Nanobody side chains at the surface of archaeal ribonuclease P protein component 4

A binder for this site on archaeal ribonuclease P protein component 4 has to deal with mixed chemistry. The target's strands expose isoleucine and methionine, a neighboring loop presents tyrosine and proline, and helices add lysine, arginine and glutamate. The problem is to cover nonpolar surface without cutting charged groups off from water or a polar partner.

Target sequence: MPNYKKIAKRIAKSRIHYLFERATKTFPENRELANKYVDLARLYAQRVRIKIPKEWKRRICHKCKKFLYPSVNCRIRMQSRKGKGSHVSITCLDCGNVNRYYIKI

Starting nanobody (VHH) sequence: DVQLVESGGGLVQPGGSLRLSCAASGRTSSTYAMGWFRQAPGKEREFIGAIGLILNWTYYAVSEKGRFTISRDNSKNTLYLQMNSLRPEDTAVYYCAASRRFEDLERGSPYAYWGQGTLVTVSS

Backbone model:
Amino acid sequence: MPNYKKIAKRIAKSRIHYLFERATKTFPENRELANKYVDLARLYAQRVRIKIPKEWKRRICHKCKKFLYPSVNCRIRMQSRKGKGSHVSITCLDCGNVNRYYIKI
Amino acid sequence: DVQLVESGGGLVQPGGSLRLSCAASGRTSSTYAMGWFRQAPGKEREFIGAIGLILNWTYYAVSEKGRFTISRDNSKNTLYLQMNSLRPEDTAVYYCAASRRFEDLERGSPYAYWGQGTLVTVSS
């Protein structure tokens, strides 16, 4: 039992990473297919009850769930503050949602 | 005051692979993105892809067909370009560039710092 569950989560994590890398390389040529890869990655994560890694999760618009690709369908702005931290705003150009993050160095 | 030094170029047969490196040094605190470009003889400089350094996001030119992968060493100021299934038309000088901006990274204008380039020749 624990061995099967642990193996299933490891396989799903690997497939999630693969699907996001495929989406990244596919998006310039075929946006619809790239978004299908992202949708499938979200489905895998949901099925095995694991979190999508933070780096990849930030590439999904919180509202419309589209894959965010710089210079194509999103605009990135950064406001530096005292110290080494940054407030990052990512505007999804497909739906208008502003996705905000604080990034510590 | 950012210096970029590319390495890893050379002669490779069609279908082969090469990994290019770009070492960044100097005052890198204002550098928010790095990119790879190439220029074949007699042609305009062509964008390959970029990585945003704050979010570690990679993305590629529309003309790129999935043969190239951009990566970065998290503990080093080194950017990589893995090139697979190389073709004679990939023959070019490959440049690393660094930008103080997040916008329009497929264009040359955002990039304040450029390496001297490394030559890749794909030939039998």

All structures and effects on binding described here are computed, and none is measured. Residues are numbered sequentially along each chain, not by an antibody scheme. The starting model meets the target through CDR2, with further contacts from CDR1, CDR3 and the framework. Each step makes one change to the baseline, meaning the best design so far, and is compared with it.

Step 1. The Y59D variant is one to drop, with far worse predicted binding. In the baseline, Tyr59 of the binder's CDR2 rests against Tyr69 and Pro70 in the target's loop. With aspartate there, the model cannot place the nanobody reliably. A short, charged side chain is probably a poor substitute for a broad ring against this largely nonpolar surface.

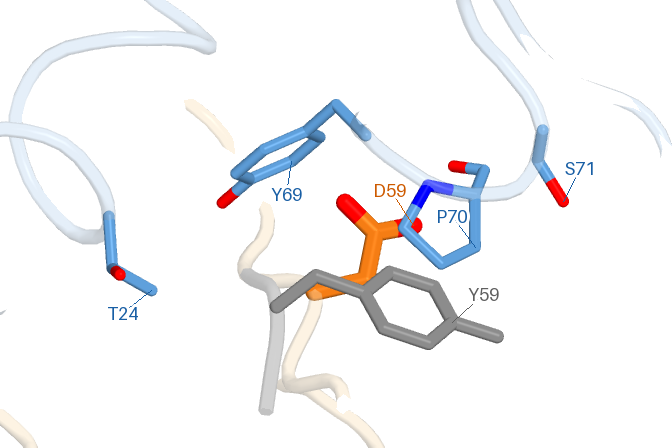
Y59D, with the variant laid onto the baseline pose, showing the old side chain in gray, the new one in orange and target residues including Tyr69 and Pro70 in blue. Here and below, any dashes link polar atoms that lie close in one sampled model; some don't hold up in repeat predictions, and the text doesn't count them.

Step 2. If L55K is made, the binder is expected to bind far worse, so the baseline stands. Leu55 in CDR2 lies against Ile103 on a target strand, whereas the lysine variant has no dependable bound arrangement. The likely cost is that of bringing a charge, which prefers water, into a contact between hydrocarbon side chains.

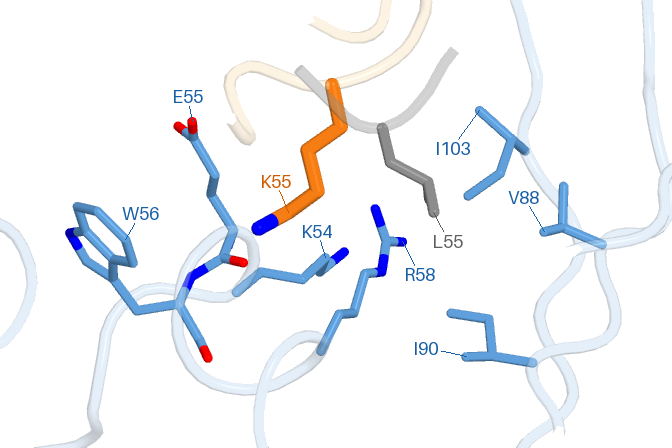
L55K laid onto the baseline pose, near target Glu55, Arg58, Val88, Ile90 and Ile103.

Step 3. Relative to the baseline, W57Q is predicted to strongly disfavor complex formation and is set aside. Trp57 in CDR2 spans the target's helical Arg58 and Arg59, loop residues Leu68 and Pro70, and strand residues Ile76 and Ile90. Glutamine yields no trustworthy complex. It can donate a hydrogen bond, as tryptophan can, but presumably lacks the nonpolar area to fill this space.

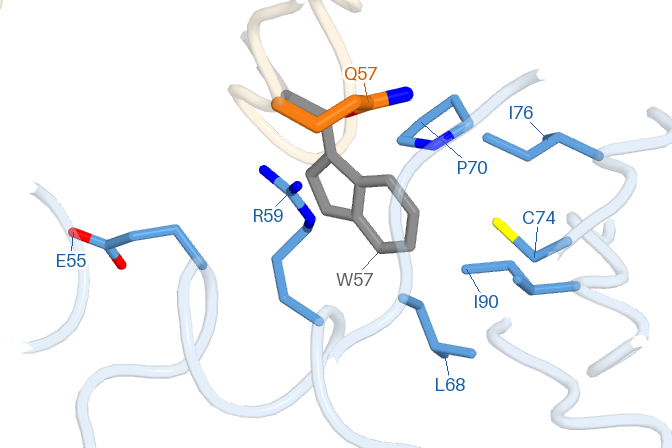
W57Q among target Arg59, Leu68, Pro70, Ile76 and Ile90.

Step 4. With W57V, predicted binding suffers severely, and tryptophan stays. Valine keeps this CDR2 position hydrophobic, yet the model finds no settled way to dock the binder. Nonpolar character alone appears insufficient, since a small branched side chain cannot stretch from the target's Arg58 and Arg59 to its Ile76 and Ile90 as the indole ring does.

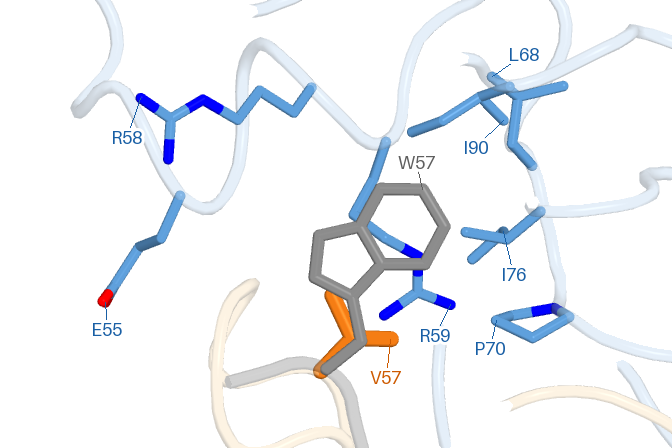
W57V with target Arg58, Arg59, Pro70, Ile76 and Ile90.

Step 5. The I54M variant brings no real gain or loss in predicted binding and is not carried forward. Ile54 in CDR2 contacts target Met78 and Ile103, while methionine only grazes Ile103. Elsewhere, binder Asn56 gains a hydrogen bond to target Glu55, and binder Lys65 meets target Glu29. Binder Thr69 stops packing against target Lys25, and binder Glu106 loses its hydrogen bond to target Ser71. These shifts may roughly cancel.

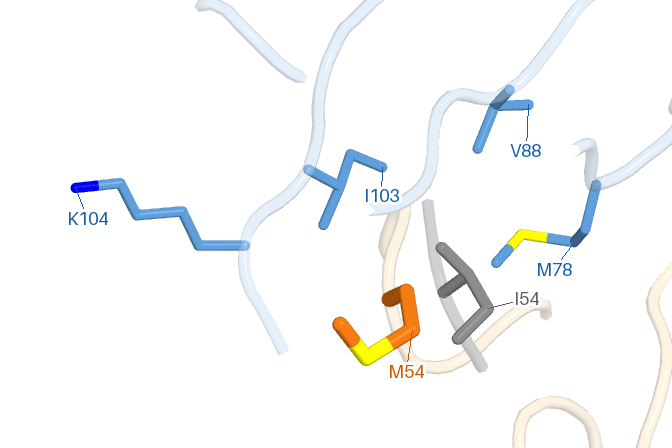
I54M beside target Met78, Val88, Ile103 and Lys104.

Step 6. If W57Y is made, the binder is predicted to bind far worse, and the change is discarded. Tyrosine preserves an aromatic ring where binder Trp57 lies between the target's arginines and isoleucines, but the position of the bound nanobody becomes uncertain. Taken with glutamine and valine, this suggests that the site depends on the size and shape of the fused indole rings.

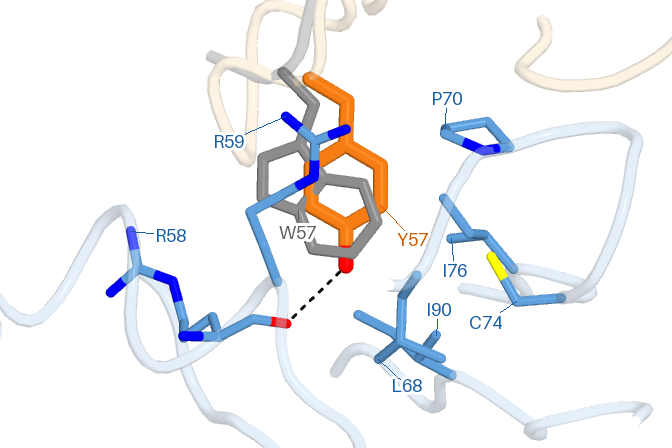
W57Y surrounded by target Arg58, Arg59, Leu68, Pro70, Ile76 and Ile90.

Step 7. Relative to the baseline, L55V seems to strongly disfavor the modelled complex, so leucine remains. The CDR2 leucine reaches target Ile103, and no convincing bound structure emerges with valine. Valine is shorter and branches closer to the backbone. As lysine also fares badly, the position probably needs both reach and a nonpolar tip.

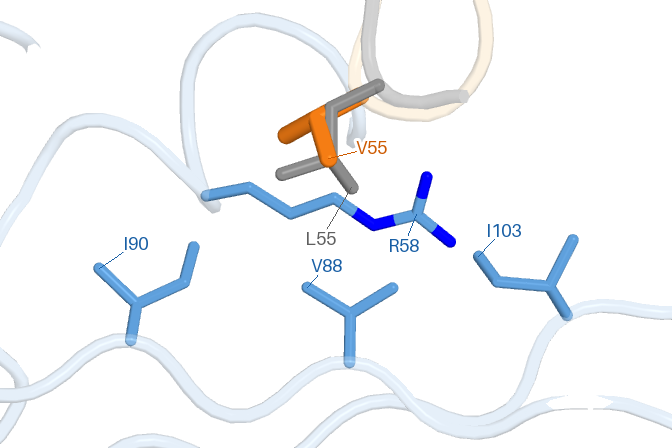
L55V near target Arg58, Val88, Ile90 and Ile103.

Step 8. With F102L, predicted binding improves, and the variant becomes the baseline. Phe102 in CDR3 sits against Ile76 and Met78 on a target strand, whereas leucine only brushes Ile76. Less contact does not itself explain the gain. One possibility is that a smaller, more adaptable hydrophobic side chain lets the rest of the binder settle more comfortably.

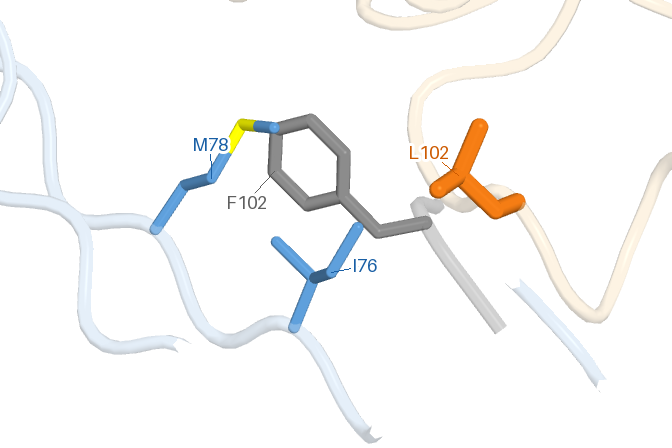
F102L opposite target Ile76 and Met78.

Step 9. The E103D variant is a keeper, predicted to bind better, and joins F102L in the baseline. Glu103 in CDR3 has no consistent target contact, and aspartate just reaches target Ile76 and Arg77. Binder Tyr32 gains contact with target Ile105, and binder Leu102 with target Met78. Binder Glu106 trades its hydrogen bond to target Ser71 for simple packing, while binder Leu55 and Trp57 lose target Ile76 and Leu68, respectively. The charge is unchanged, so the shorter side chain may act by adjusting how CDR3 sits.

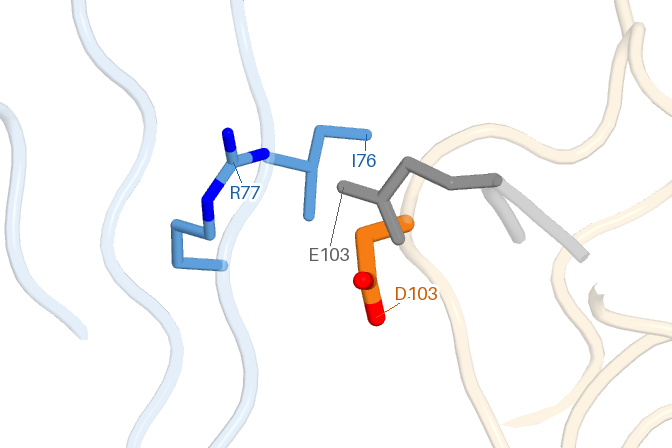
E103D, with the old binder laid onto the new pose, beside target Ile76 and Arg77.

Step 10. If W57Q is made on this F102L+E103D baseline, the binder is expected to bind far worse, and Trp57 is retained. Here the CDR2 tryptophan hydrogen-bonds to the backbone of target Glu55 and lies against target Arg58, Arg59, Pro70, Ile76 and Ile90. Glutamine again leaves the docking unresolved. The gains in CDR3 apparently cannot make up for losing the indole.

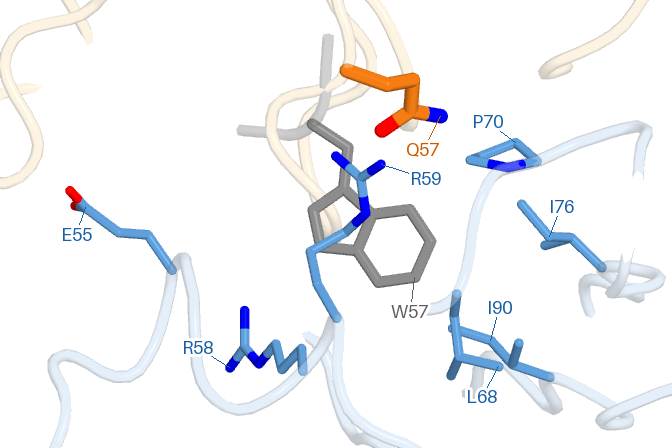
W57Q with target Glu55, Arg58, Arg59, Pro70, Ile76 and Ile90.

Step 11. Relative to the baseline, Y59I is computed to strongly disfavor complex formation and is dropped. Isoleucine at this CDR2 position still touches target Tyr69 and Pro70. Binder Trp57 and Val62 gain target Leu68 and Pro28, respectively. However, binder Gly66 loses a backbone hydrogen bond to target Lys25, and binder Tyr32 and Glu106 part from target Ile105 and Ser71. A branched side chain may meet the same partners as a flat ring while seating the whole binder less well.

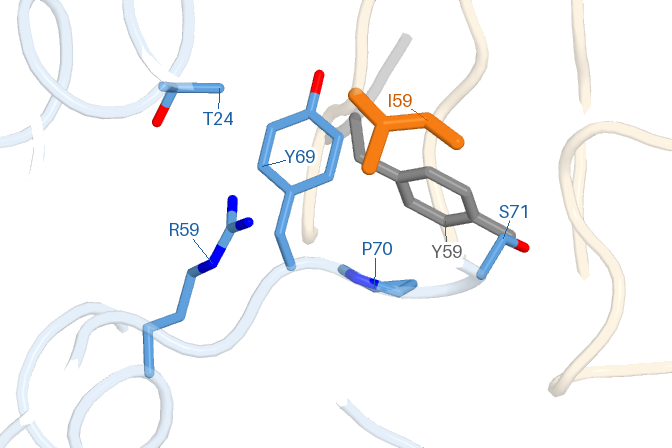
Y59I near target Thr24, Arg59, Tyr69, Pro70 and Ser71.

Step 12. With L102F, predicted binding suffers, so leucine is kept. Restoring phenylalanine in CDR3 adds target Ile76 to the existing Met78 contact, and binder Trp57 picks up target Leu68. Meanwhile, binder Tyr32 loses target Met78 and Ile105, and binder Lys65 loses a salt bridge with target Glu29. The ring may crowd its neighbors at Met78. As in step 8, leucine ranks higher despite making less direct contact.

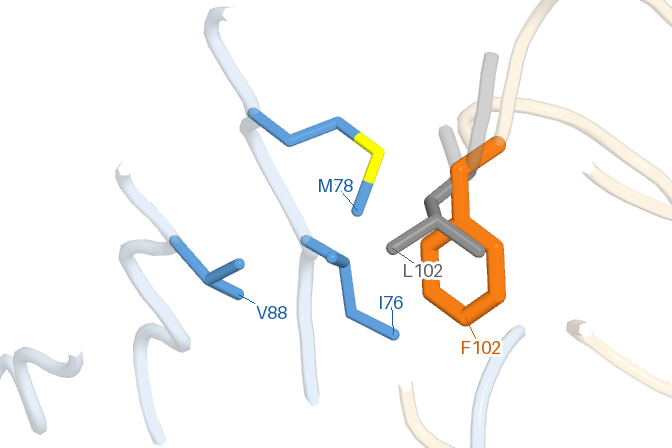
L102F facing target Ile76, Met78 and Val88.

Step 13. The G52I variant is one to keep, with better predicted binding, and the baseline becomes G52I+F102L+E103D. Gly52 in CDR2 has no side chain and no lasting contact, whereas isoleucine reaches target Pro70. Binder Leu102 also gains target Ile76, although the salt bridge between binder Lys65 and target Glu29 disappears. Filling space beside the proline, which binder Trp57 and Tyr59 already touch, plausibly outweighs the lost ion pair.

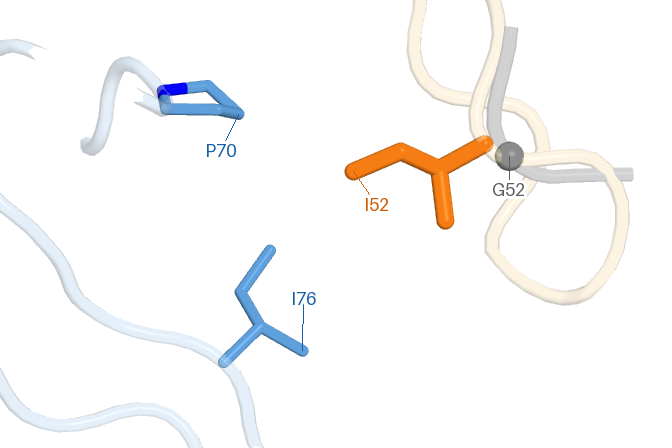
G52I next to target Pro70 and Ile76.

Step 14. If Y32I is made, the binder is expected to bind about equally well, and the baseline stands. Tyr32 in CDR1 touches target Met78 and Ile105, and isoleucine keeps only Met78. Binder Ile54 gains contact with target Ile103, while binder Glu106 leaves target Ser71. The aromatic ring seems dispensable here, perhaps because nearby packing adjusts.

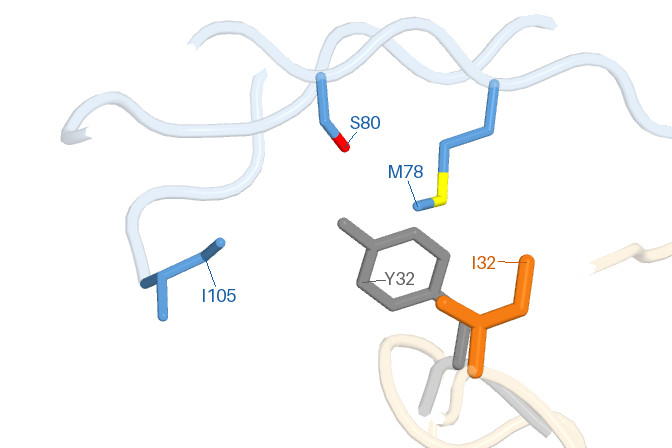
Y32I beside target Met78, Ser80 and Ile105.

Step 15. Relative to the baseline, D104E seems to leave modelled complex formation unaffected and is not adopted. Neither aspartate nor glutamate at this CDR3 position holds a contact with the target. An extra methylene group that preserves the charge and lies off the interface presumably has little to act on.

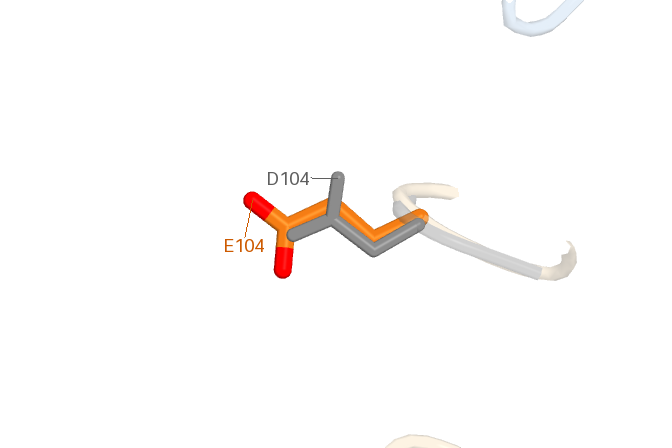
D104E, with no target residue close enough to be drawn.

Step 16. With Y59F, predicted binding is essentially unaffected, and tyrosine stays. Phenylalanine in CDR2 lies against target Tyr69 and Pro70 just as tyrosine does, so the hydroxyl appears to add little. Set beside the large losses with aspartate and isoleucine, this points to the flat aromatic ring as the useful feature.

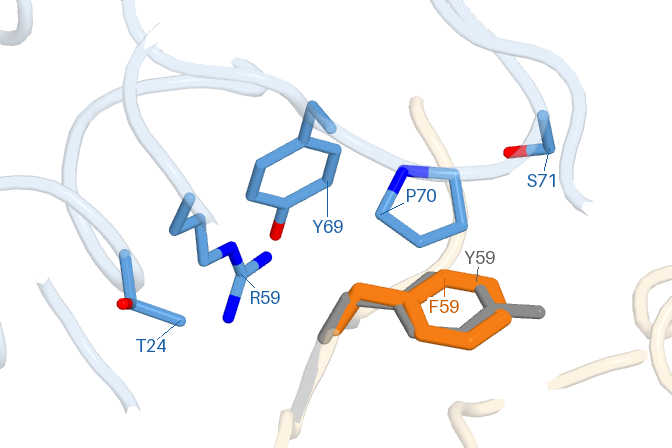
Y59F with target Thr24, Arg59, Tyr69, Pro70 and Ser71.

Step 17. The Y32A variant shows no clear gain or loss in computed binding, leaving the baseline as it is. Alanine in CDR1 gives up the tyrosine's contact with target Ile105 and only skims target Met78. Binder Ile54 and Leu55 gain target Ile103 and Ile90, respectively. Either this added CDR2 packing compensates, or the tyrosine contributes little to begin with.

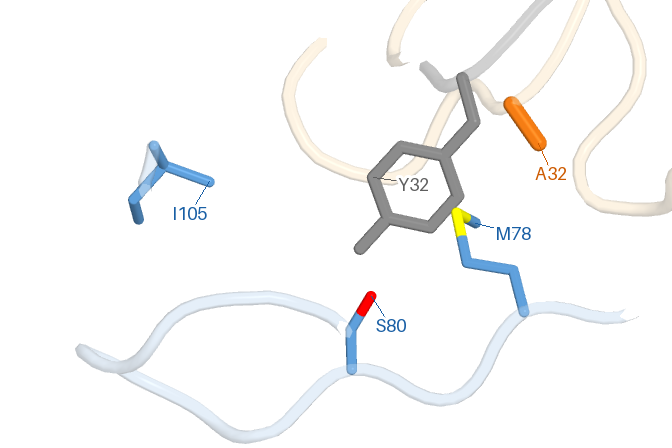
Y32A near target Met78, Ser80 and Ile105.

Step 18. If Y32M is made, the binder is predicted to bind about as well as before, and the change is not taken up. Methionine preserves the CDR1 contact with target Met78 but not Ile105. Binder Ile54 gains target Ile103, while binder Leu102 and Glu106 lose target Ile76 and Ser71, respectively. This part of the interface seems able to exchange small contacts at little cost.

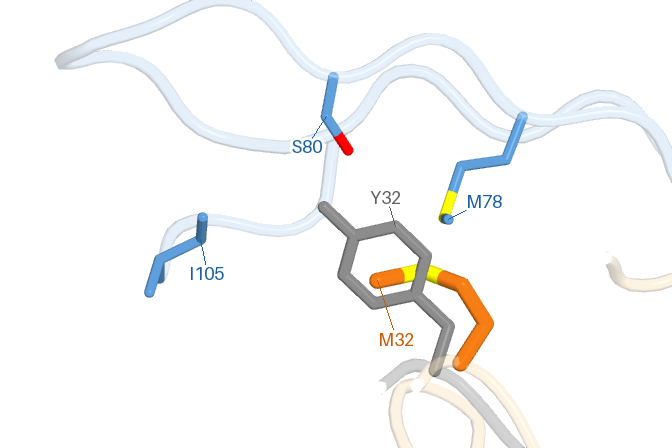
Y32M alongside target Met78, Ser80 and Ile105.

Step 19. Relative to the baseline, Y32D is predicted to leave complex formation about the same, so tyrosine is retained. Aspartate replaces the CDR1 packing against target Met78 and Ile105 with a salt bridge to target Arg81. Binder Ile54 and Leu55 again gain target Ile103 and Ile90. A nearby counter-charge may help this position accept an acid, though the new ion pair brings no net advantage.

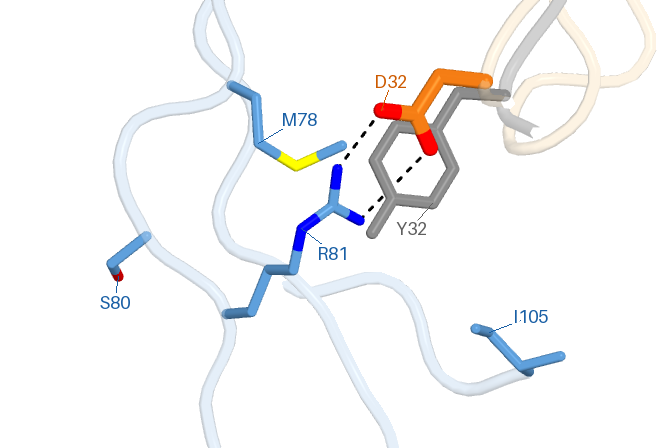
Y32D with target Met78, Ser80, Arg81 and Ile105.

The best design overall is G52I+F102L+E103D, which is predicted to bind far better than the starting nanobody and has a confidently modelled interface.

Final sequence: DVQLVESGGGLVQPGGSLRLSCAASGRTSSTYAMGWFRQAPGKEREFIGAIILILNWTYYAVSEKGRFTISRDNSKNTLYLQMNSLRPEDTAVYYCAASRRLDDLERGSPYAYWGQGTLVTVSS

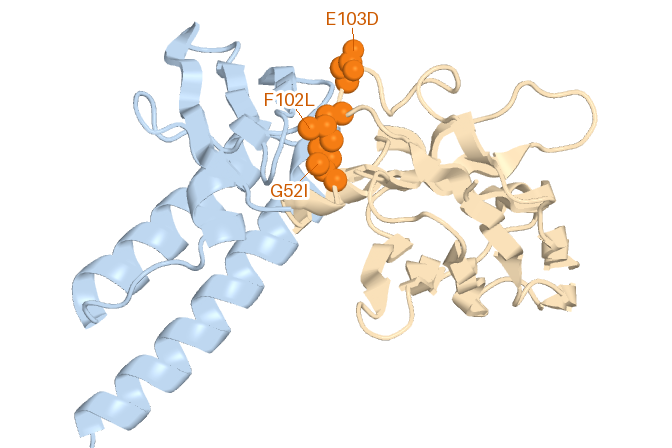
The whole final complex, with the target in pale blue, the binder in pale orange and the side chains that differ from the start as orange spheres.

The predictions favor a binder built around a hydrophobic CDR2. Binder position 57 calls for tryptophan, which bridges the target's helix, loop and strands and hydrogen-bonds to the backbone of target Glu55. Binder position 59 needs an aromatic ring, tyrosine or phenylalanine, against target Tyr69 and Pro70. Leucine suits binder position 55, against target Ile76 and Ile103, and isoleucine is preferred to glycine at binder position 52, beside target Pro70.

Around this core, the final model has hydrogen bonds from binder Asn56 to target Glu55, from the backbones of binder Thr58 and Tyr60 to target Arg59 and Tyr69, respectively, and from framework Gly66, Phe68 and Thr69 to target Lys25. No step changes these residues, so their individual worth is unknown. In CDR3, the predictions favor leucine over phenylalanine at 102 and aspartate over glutamate at 103. Binder position 32 accepts every replacement tried, and methionine at 54 or glutamate at 104 makes little difference.

The predictions argue against shrinking binder Trp57, even to tyrosine, and against putting charged or beta-branched side chains at binder positions 55 and 59. An added contact or salt bridge does not by itself signal better predicted binding. What the models favor most is nonpolar side chains of fitting size and shape around the target's Pro70 and the neighboring strand isoleucines.